# Nanobody variants against ComGF

The target is the competence type IV pilus minor pilin ComGF from Coprobacillaceae.

Target sequence: MNNNQDIAVGAKQLADYLLVSKIKTYSEDIGYYDDKGEENTIIFEKRRLVKTPGYEILITDIDDVLFFEKDAYMYMTVTRKNQKYTYMICDLYRKQETYVEE

Starting nanobody (both chains are numbered sequentially): QVQLVETGGGLVQPGGSLRLSCTASGFTFSNFEMNWVRQAPGKGLEWLSGIYNLGKRTYYADSVKGRFTISRDNAKNTLYLQMNSLQPDDTAVYFCAKAARNYDLEDITVGDLDYWGQGTQVTVSS

This is the structural model for those sequences.
């Protein structure tokens, strides 16, 4: 068992949420509309990655998280105990270019 | 349309301080990372600093680290650059800028920035 198995599971769950979503933005958080058009936010607080509303904990016991785009894919980098774990969580080519000028 | 308007430039003596402001409109400011860039006379564009959308993390070029502080007030749609210990080679036009996408600020280049303000002149003269 490696020290990041729970992080990988949380990343997969997040990717599943984003797969069917319209993404508003991502940087230190993620804002998106789900498939019912309801707004959701992924935030980092109290060493946890959390989906709101509803305070669904996706990952615990982490020190930091960052979301960013590279080559039209969205990545999440999670820091735990001075180690970084990076996951591709969304293929942005399938999303519209609506992240600027609504 | 995206608009970025810089203010706060001027003439200052060496060792002095200035605070630049950039007022943003035409987009949801709190969703996007923001950047400062400068262009000294006869020189190319130099990326100086960036700040992520919530203002919790910042990144600086080595040339300004320790002297300049980037910050933002998302309630006022305003980006700031506090510049201390200014020297004559800090003389430049200073620009507020954003990219269409939120990139990793450790990897960002001036070529990634496609929305710019008009710039504000900072002159440091002895």
């Amino acid at each position: 068992m490696n020290n990041n198995q729970d992080i990988a599971v949380g990343a997969k769950q997040l990717a599943d949420y984003l797969l069917v979503s319209k993404i508003k933005t991502y940087s230190e958080d993620i804002g998106y509309y789900d498939d019912k058009g309801e707004e959701n936010t992924i935030i980092f607080e109290k060493r946890r990655l959390v989906k709101t509303p509803g305070y669904e904990i996706l990952i615990t016991d982490i020190d930091d998280v960052l979301f960013f785009e590279k080559d039209a894919y969205m990545y999440m980098t999670v820091t735990r105990k001075n180690q970084k774990y990076t996951y591709m969580i969304c293929d942005l080519y399938r999303k519209q270019e609506t992240y600027v000028e609504e | 349309q995206v608009q970025l308007v810089e203010t706060g430039g001027g003439l200052v003596q060496p060792g002095g301080s200035l605070r630049l402001s950039c007022t943003a409109s035409g987009f949801t400011f709190s969703n996007f990372e923001m950047n400062w860039v400068r262009q000294a006379p006869g020189k190319g564009l130099e990326w100086l600093s960036g700040i992520y959308n919530l203002g919790k993390r910042t990144y600086y070029a080595d040339s300004v680290k320790g002297r300049f502080t980037i910050s933002r007030d998302n309630a006022k749609n305003t980006l700031y650059l506090q510049m201390n210990s200014l020297q004559p080679d800090d003389t430049a036009v200073y620009f507020c800028a954003k990219a269409a996408r939120n990139y990793d600020l450790e990897d960002i280049t001036v070529g990634d920035l496609d929305y710019w303000g008009q710039g504000t002149q900072v002159t440091v003269s002895s």

All structures and binding outcomes here are computed rather than measured.

## Candidate 1: Y103D

Think of Y103D as a predicted downgrade to binding relative to the starting design. Binder Y103, in CDR3, rests against target E69, and the variant cannot be placed reliably on the target. Aspartate probably gives up that packing while bringing a negative charge near a glutamate.

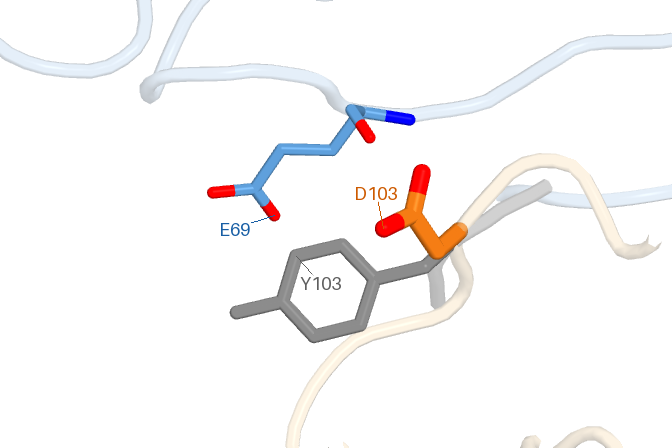
Y103D beside target E69, with the old side chain in gray, the new one in orange and the target in blue. These views use one predicted model apiece and draw its polar contacts as dashes; the text follows the consensus of the predictions, so the two can differ.

## Candidate 2: R57T

Note on R57T: predicted binding goes down. In CDR2, binder R57 forms a salt bridge with target D64, lies against E28 and L66, and hydrogen-bonds to E28 through its backbone. The variant's pose is uncertain, but a short, branched threonine may reach these partners poorly.

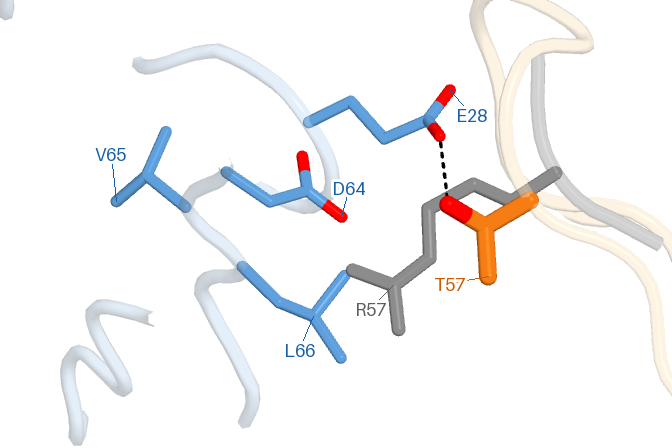
R57T with target E28, D64, V65 and L66.

## Candidate 3: K56R/R101P

The K56R/R101P variant is predicted to be a weaker binder than the best design so far. Binder K56 (CDR2) meets target E28 through packing and a backbone hydrogen bond, while binder R101 (CDR3) forms a salt bridge with target E69. No dependable pose emerges. Proline removes a charge and could distort CDR3, although this pair alone cannot assign the loss to either edit.

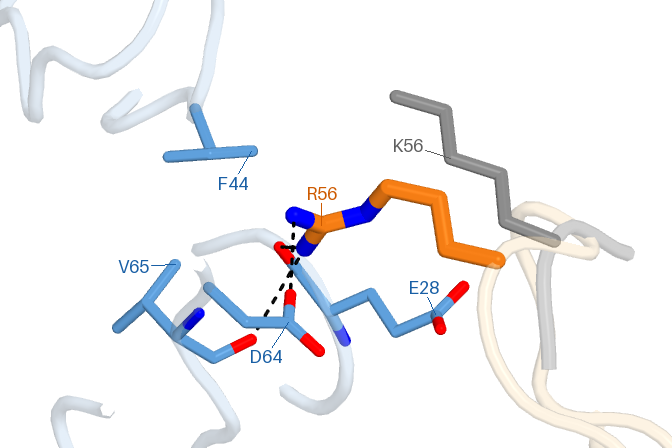
The K56R edit with target E28, F44, D64 and V65.

## Candidate 4: K56E

The K56E variant's modelled grip on the target is far looser than before. Its contacts are unresolved, but the edit reverses a charge right beside target E28, making repulsion a likely cause.

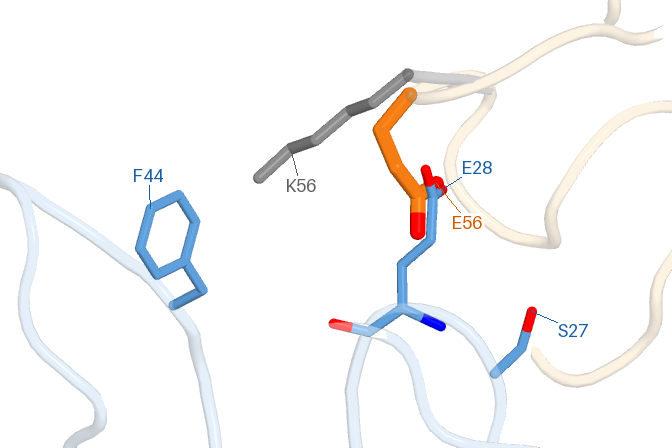
K56E laid onto the earlier design's pose, with target S27, E28 and F44.

## Candidate 5: G55R

For G55R, the prediction is that binding worsens. The backbone of binder G55, in CDR2, hydrogen-bonds to target E28, and the variant has no well-defined binding position. Although arginine complements the nearby acids in charge, the loop may need glycine's small size or backbone freedom.

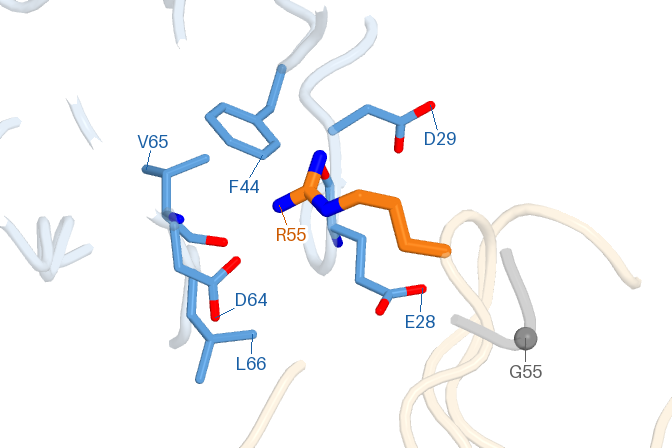
G55R laid onto the earlier design's pose, with target residues including E28, D29 and D64.

## Candidate 6: R101L

Think of R101L as a downgrade to computed binding. Binder R101 lies against target E69 and Y99 and pairs its charge with E69. Leucine could supply packing but no salt bridge, which may explain the loss, though the variant's structure is too uncertain to confirm this.

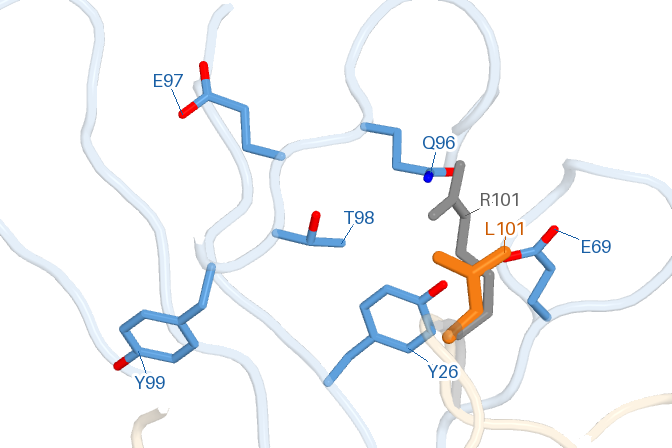
R101L with target residues including Y26, E69 and Y99.

## Candidate 7: F32N/N53D

Note on F32N/N53D: predicted binding goes down sharply. Binder F32 (CDR1) touches target V100, and binder N53 (CDR2) hydrogen-bonds to target S27, D29 and the E28 backbone. The variant yields no reliable complex. Losing the aromatic ring could contribute, as could replacing a hydrogen-bond donor with an acid beside two target acids.

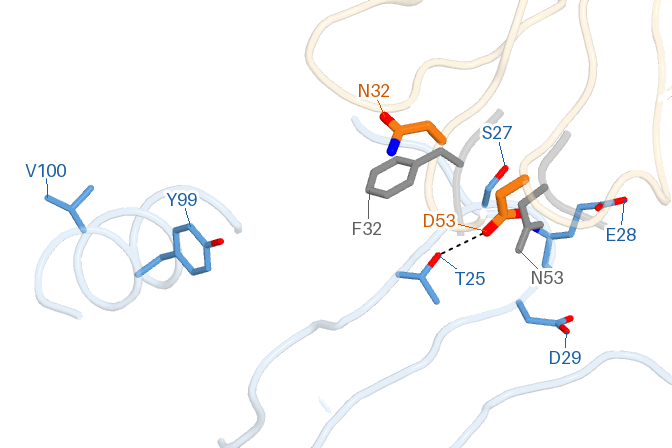
F32N/N53D with target residues including S27, E28, D29 and V100.

## Candidate 8: R57E

The R57E variant is expected to be a far weaker binder than the best design so far. Its placement is unclear, but glutamate would turn the salt bridge with target D64 into a meeting of like charges, with target E28 also close.

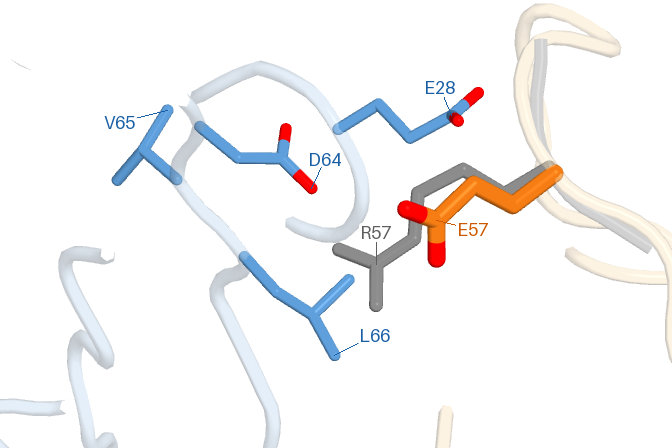
R57E laid onto the earlier design's pose, with target E28, D64, V65 and L66.

## Candidate 9: G55Y

The G55Y variant's predicted grip is much looser than before, and no trustworthy pose is found. As with arginine, a bulky side chain may crowd or reshape the turn whose backbone holds target E28.

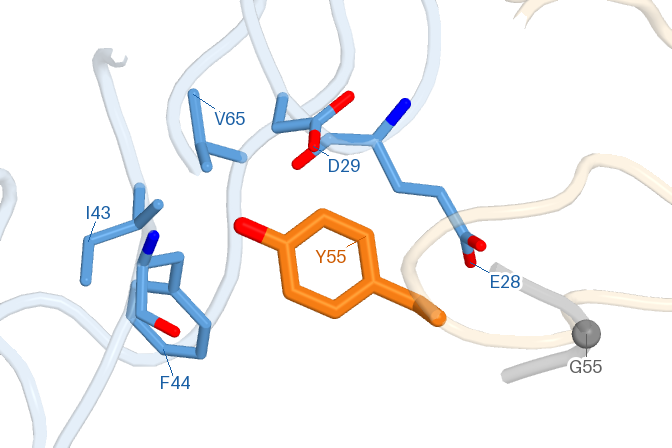
G55Y laid onto the earlier design's pose, with target residues including E28, D29 and F44.

## Candidate 10: K56R/A100S

With K56R/A100S, computed binding improves greatly. Binder R56 keeps lysine's contacts with target E28 and adds packing against F44, a salt bridge with D64 and a hydrogen bond to the V65 backbone. Arginine's broad guanidinium group can serve several partners at once.

Binder position 100, in CDR3, has no lasting target contact before or after. The contacts therefore point to K56R, though neither edit is tested alone. Binder R57 also now sits near the like charge of target K84. Both edits are carried forward.

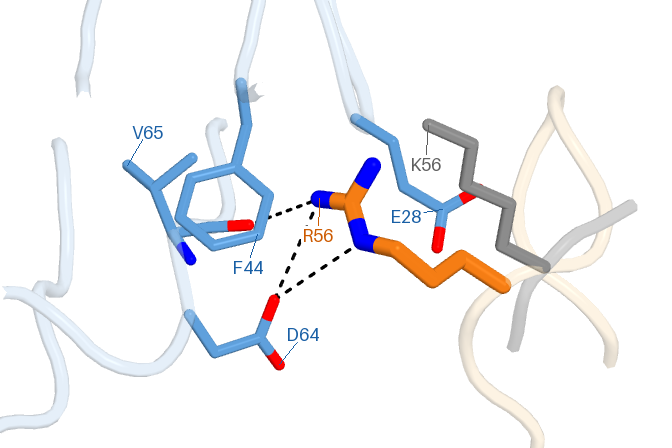
The K56R edit with target E28, F44, D64 and V65.

## Candidate 11: N53E

Think of N53E as a large predicted downgrade from the best design so far. The variant cannot be positioned with confidence. Glutamate is longer than asparagine and lacks its amide donor, so it probably disrupts the hydrogen bonds to target S27, E28 and D29 while repelling the two acids.

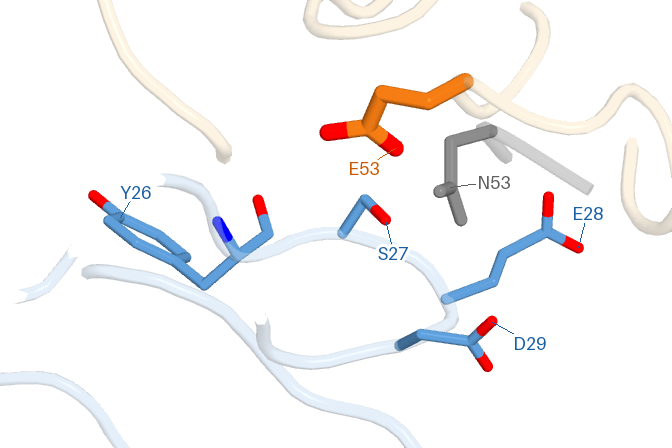
N53E with target Y26, S27, E28 and D29.

## Candidate 12: R57N

Note on R57N: predicted binding goes up. Binder N57 gives up the salt bridge with target D64 but keeps the backbone bond to E28, adds hydrogen bonds to E28 and D64, and rests against L66. The like-charge contact with target K84 disappears, and binder R56 gains packing against target D64. With R56 already pairing with that acid, a neutral donor seems to suit position 57 better. R57N is carried forward.

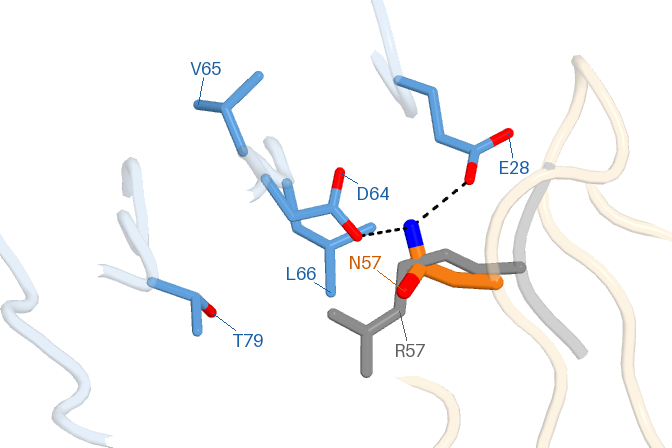
R57N with target E28, D64, V65, L66 and T79.

## Candidate 13: R56V

The R56V variant is modelled as a far weaker binder than the best design so far. Its binding geometry is undetermined, but valine lacks the reach, charge and side-chain donors that presumably let arginine engage target E28, F44, D64 and V65 together.

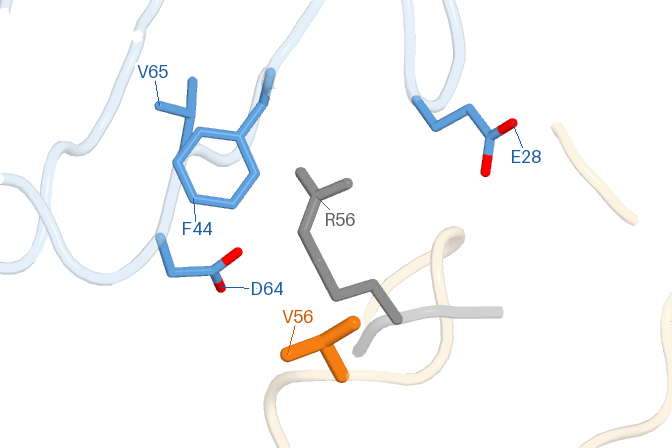
R56V with target E28, F44, D64 and V65.

## Candidate 14: D107R

The D107R variant's predicted grip is about as tight as before. Binder D107, in CDR3, forms a salt bridge with target K70, whereas arginine finds no consistent partner. That bridge apparently contributes little. The edit is not kept.

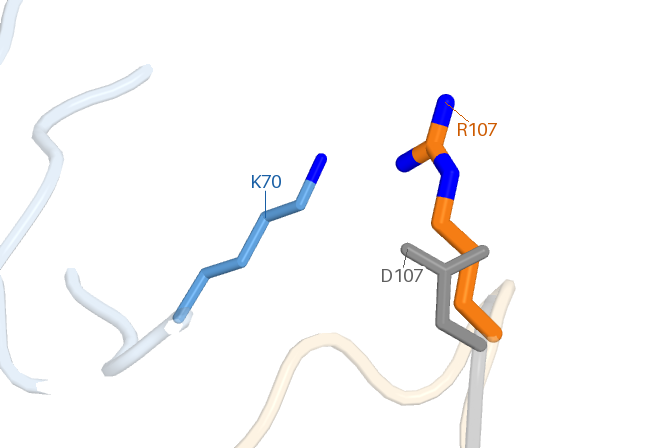
D107R with target K70.

## Candidate 15: G55R/Y115Q

For G55R/Y115Q, computed binding worsens greatly, leaving no credible pose. Binder Y115, in CDR3, has no persistent target contact, while the G55 backbone bonds to target E28. G55R is unfavorable alone in the starting design and is the likelier cause, though Y115Q may contribute indirectly.

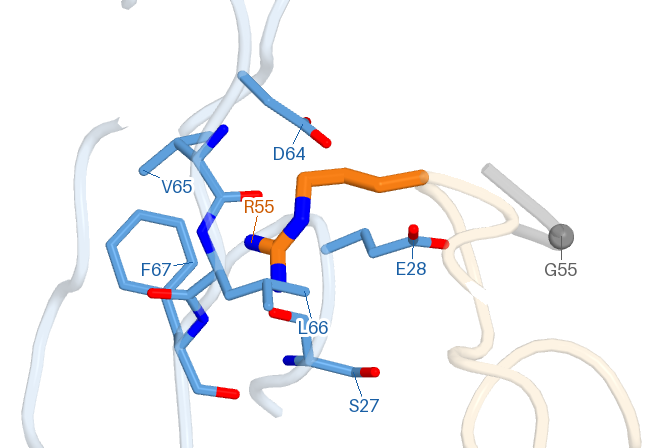
The G55R edit laid onto the earlier design's pose, with target residues including E28, D64 and L66.

## Candidate 16: L54G/G55S

Think of L54G/G55S as a downgrade to expected binding. Both CDR2 positions lose their backbone hydrogen bonds to target E28 and now only graze it, and leucine's packing against target E28 and D29 is gone. Binder R56 gains a salt bridge with E28, apparently too little to compensate. The two edits' effects cannot be separated.

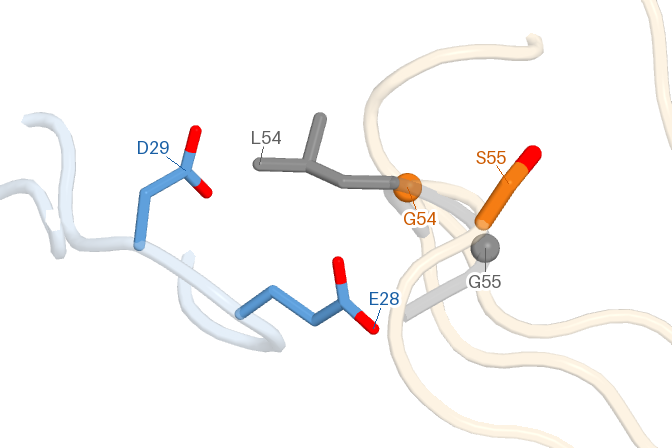
L54G/G55S with target E28 and D29.

## Candidate 17: G26Y

Note on G26Y: predicted binding stays roughly put. Binder G26, in CDR1, only brushes target E102, and tyrosine makes no sustained contact, suggesting a peripheral position. The edit is not kept.

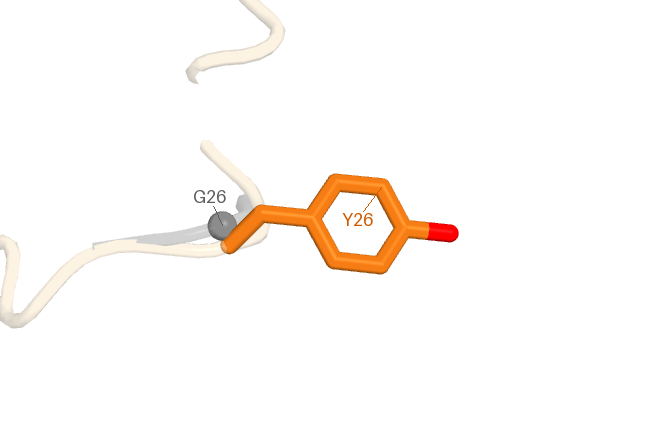
G26Y, with no target residue close enough to be drawn.

## Candidate 18: L54G/N57R

The L54G/N57R variant is predicted to be a far weaker binder than the best design so far. Its pose is unresolved. The edits remove the leucine lying against target E28 and D29 and the asparagine bonded to target E28 and D64. N57R undoes a favorable edit, and L54G may compound the loss by loosening the loop.

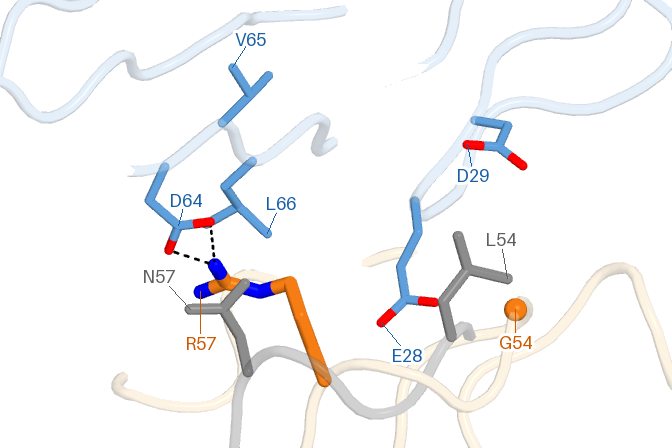
L54G/N57R with target E28, D29, D64, V65 and L66.

## Final design: K56R/R57N/A100S

The best design overall carries K56R/R57N/A100S. It is predicted to bind far better than the start, with a confidently modelled interface.

Final sequence: QVQLVETGGGLVQPGGSLRLSCTASGFTFSNFEMNWVRQAPGKGLEWLSGIYNLGRNTYYADSVKGRFTISRDNAKNTLYLQMNSLQPDDTAVYFCAKASRNYDLEDITVGDLDYWGQGTQVTVSS

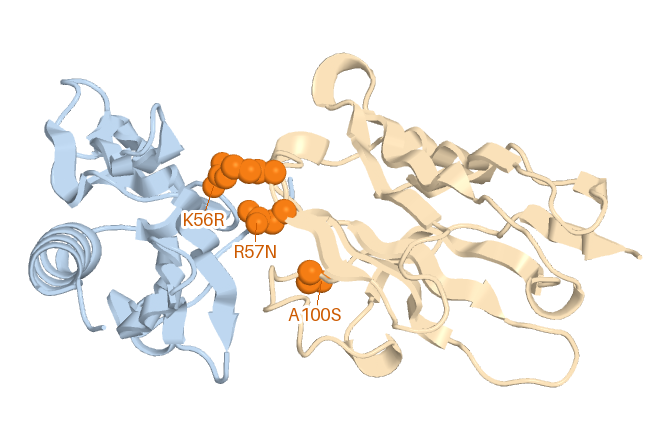
The final complex, with the target in pale blue, the binder in pale orange and the K56R/R57N/A100S side chains as orange spheres.

## What this target wants from a binder

The predictions favor a CDR2 that surrounds target E28 with backbone hydrogen bonds and offers donors to the neighboring acids. On the binder, that means asparagine at 53, glycine at 55 and arginine at 56, with Y52 and L54 supplying packing. Alongside R56, neutral asparagine is preferred to a second arginine at 57, so an acidic surface does not reward every positive charge.

In CDR3, the predictions favor a positive R101 and an aromatic Y103 against target E69. Binder N102 and D104 add contacts with target Y26, E69 and F68, and binder N31 and F32 meet target T25 and E101, but their individual importance is untested.

The edits predicted to be worth avoiding are acids at binder positions 53, 56, 57 and 103, bulk at 55, valine at 56, threonine at 57, leucine at 101 and the tested pairs containing L54G or R101P. Binder positions 26 and 107 appear tolerant of the substitutions tried.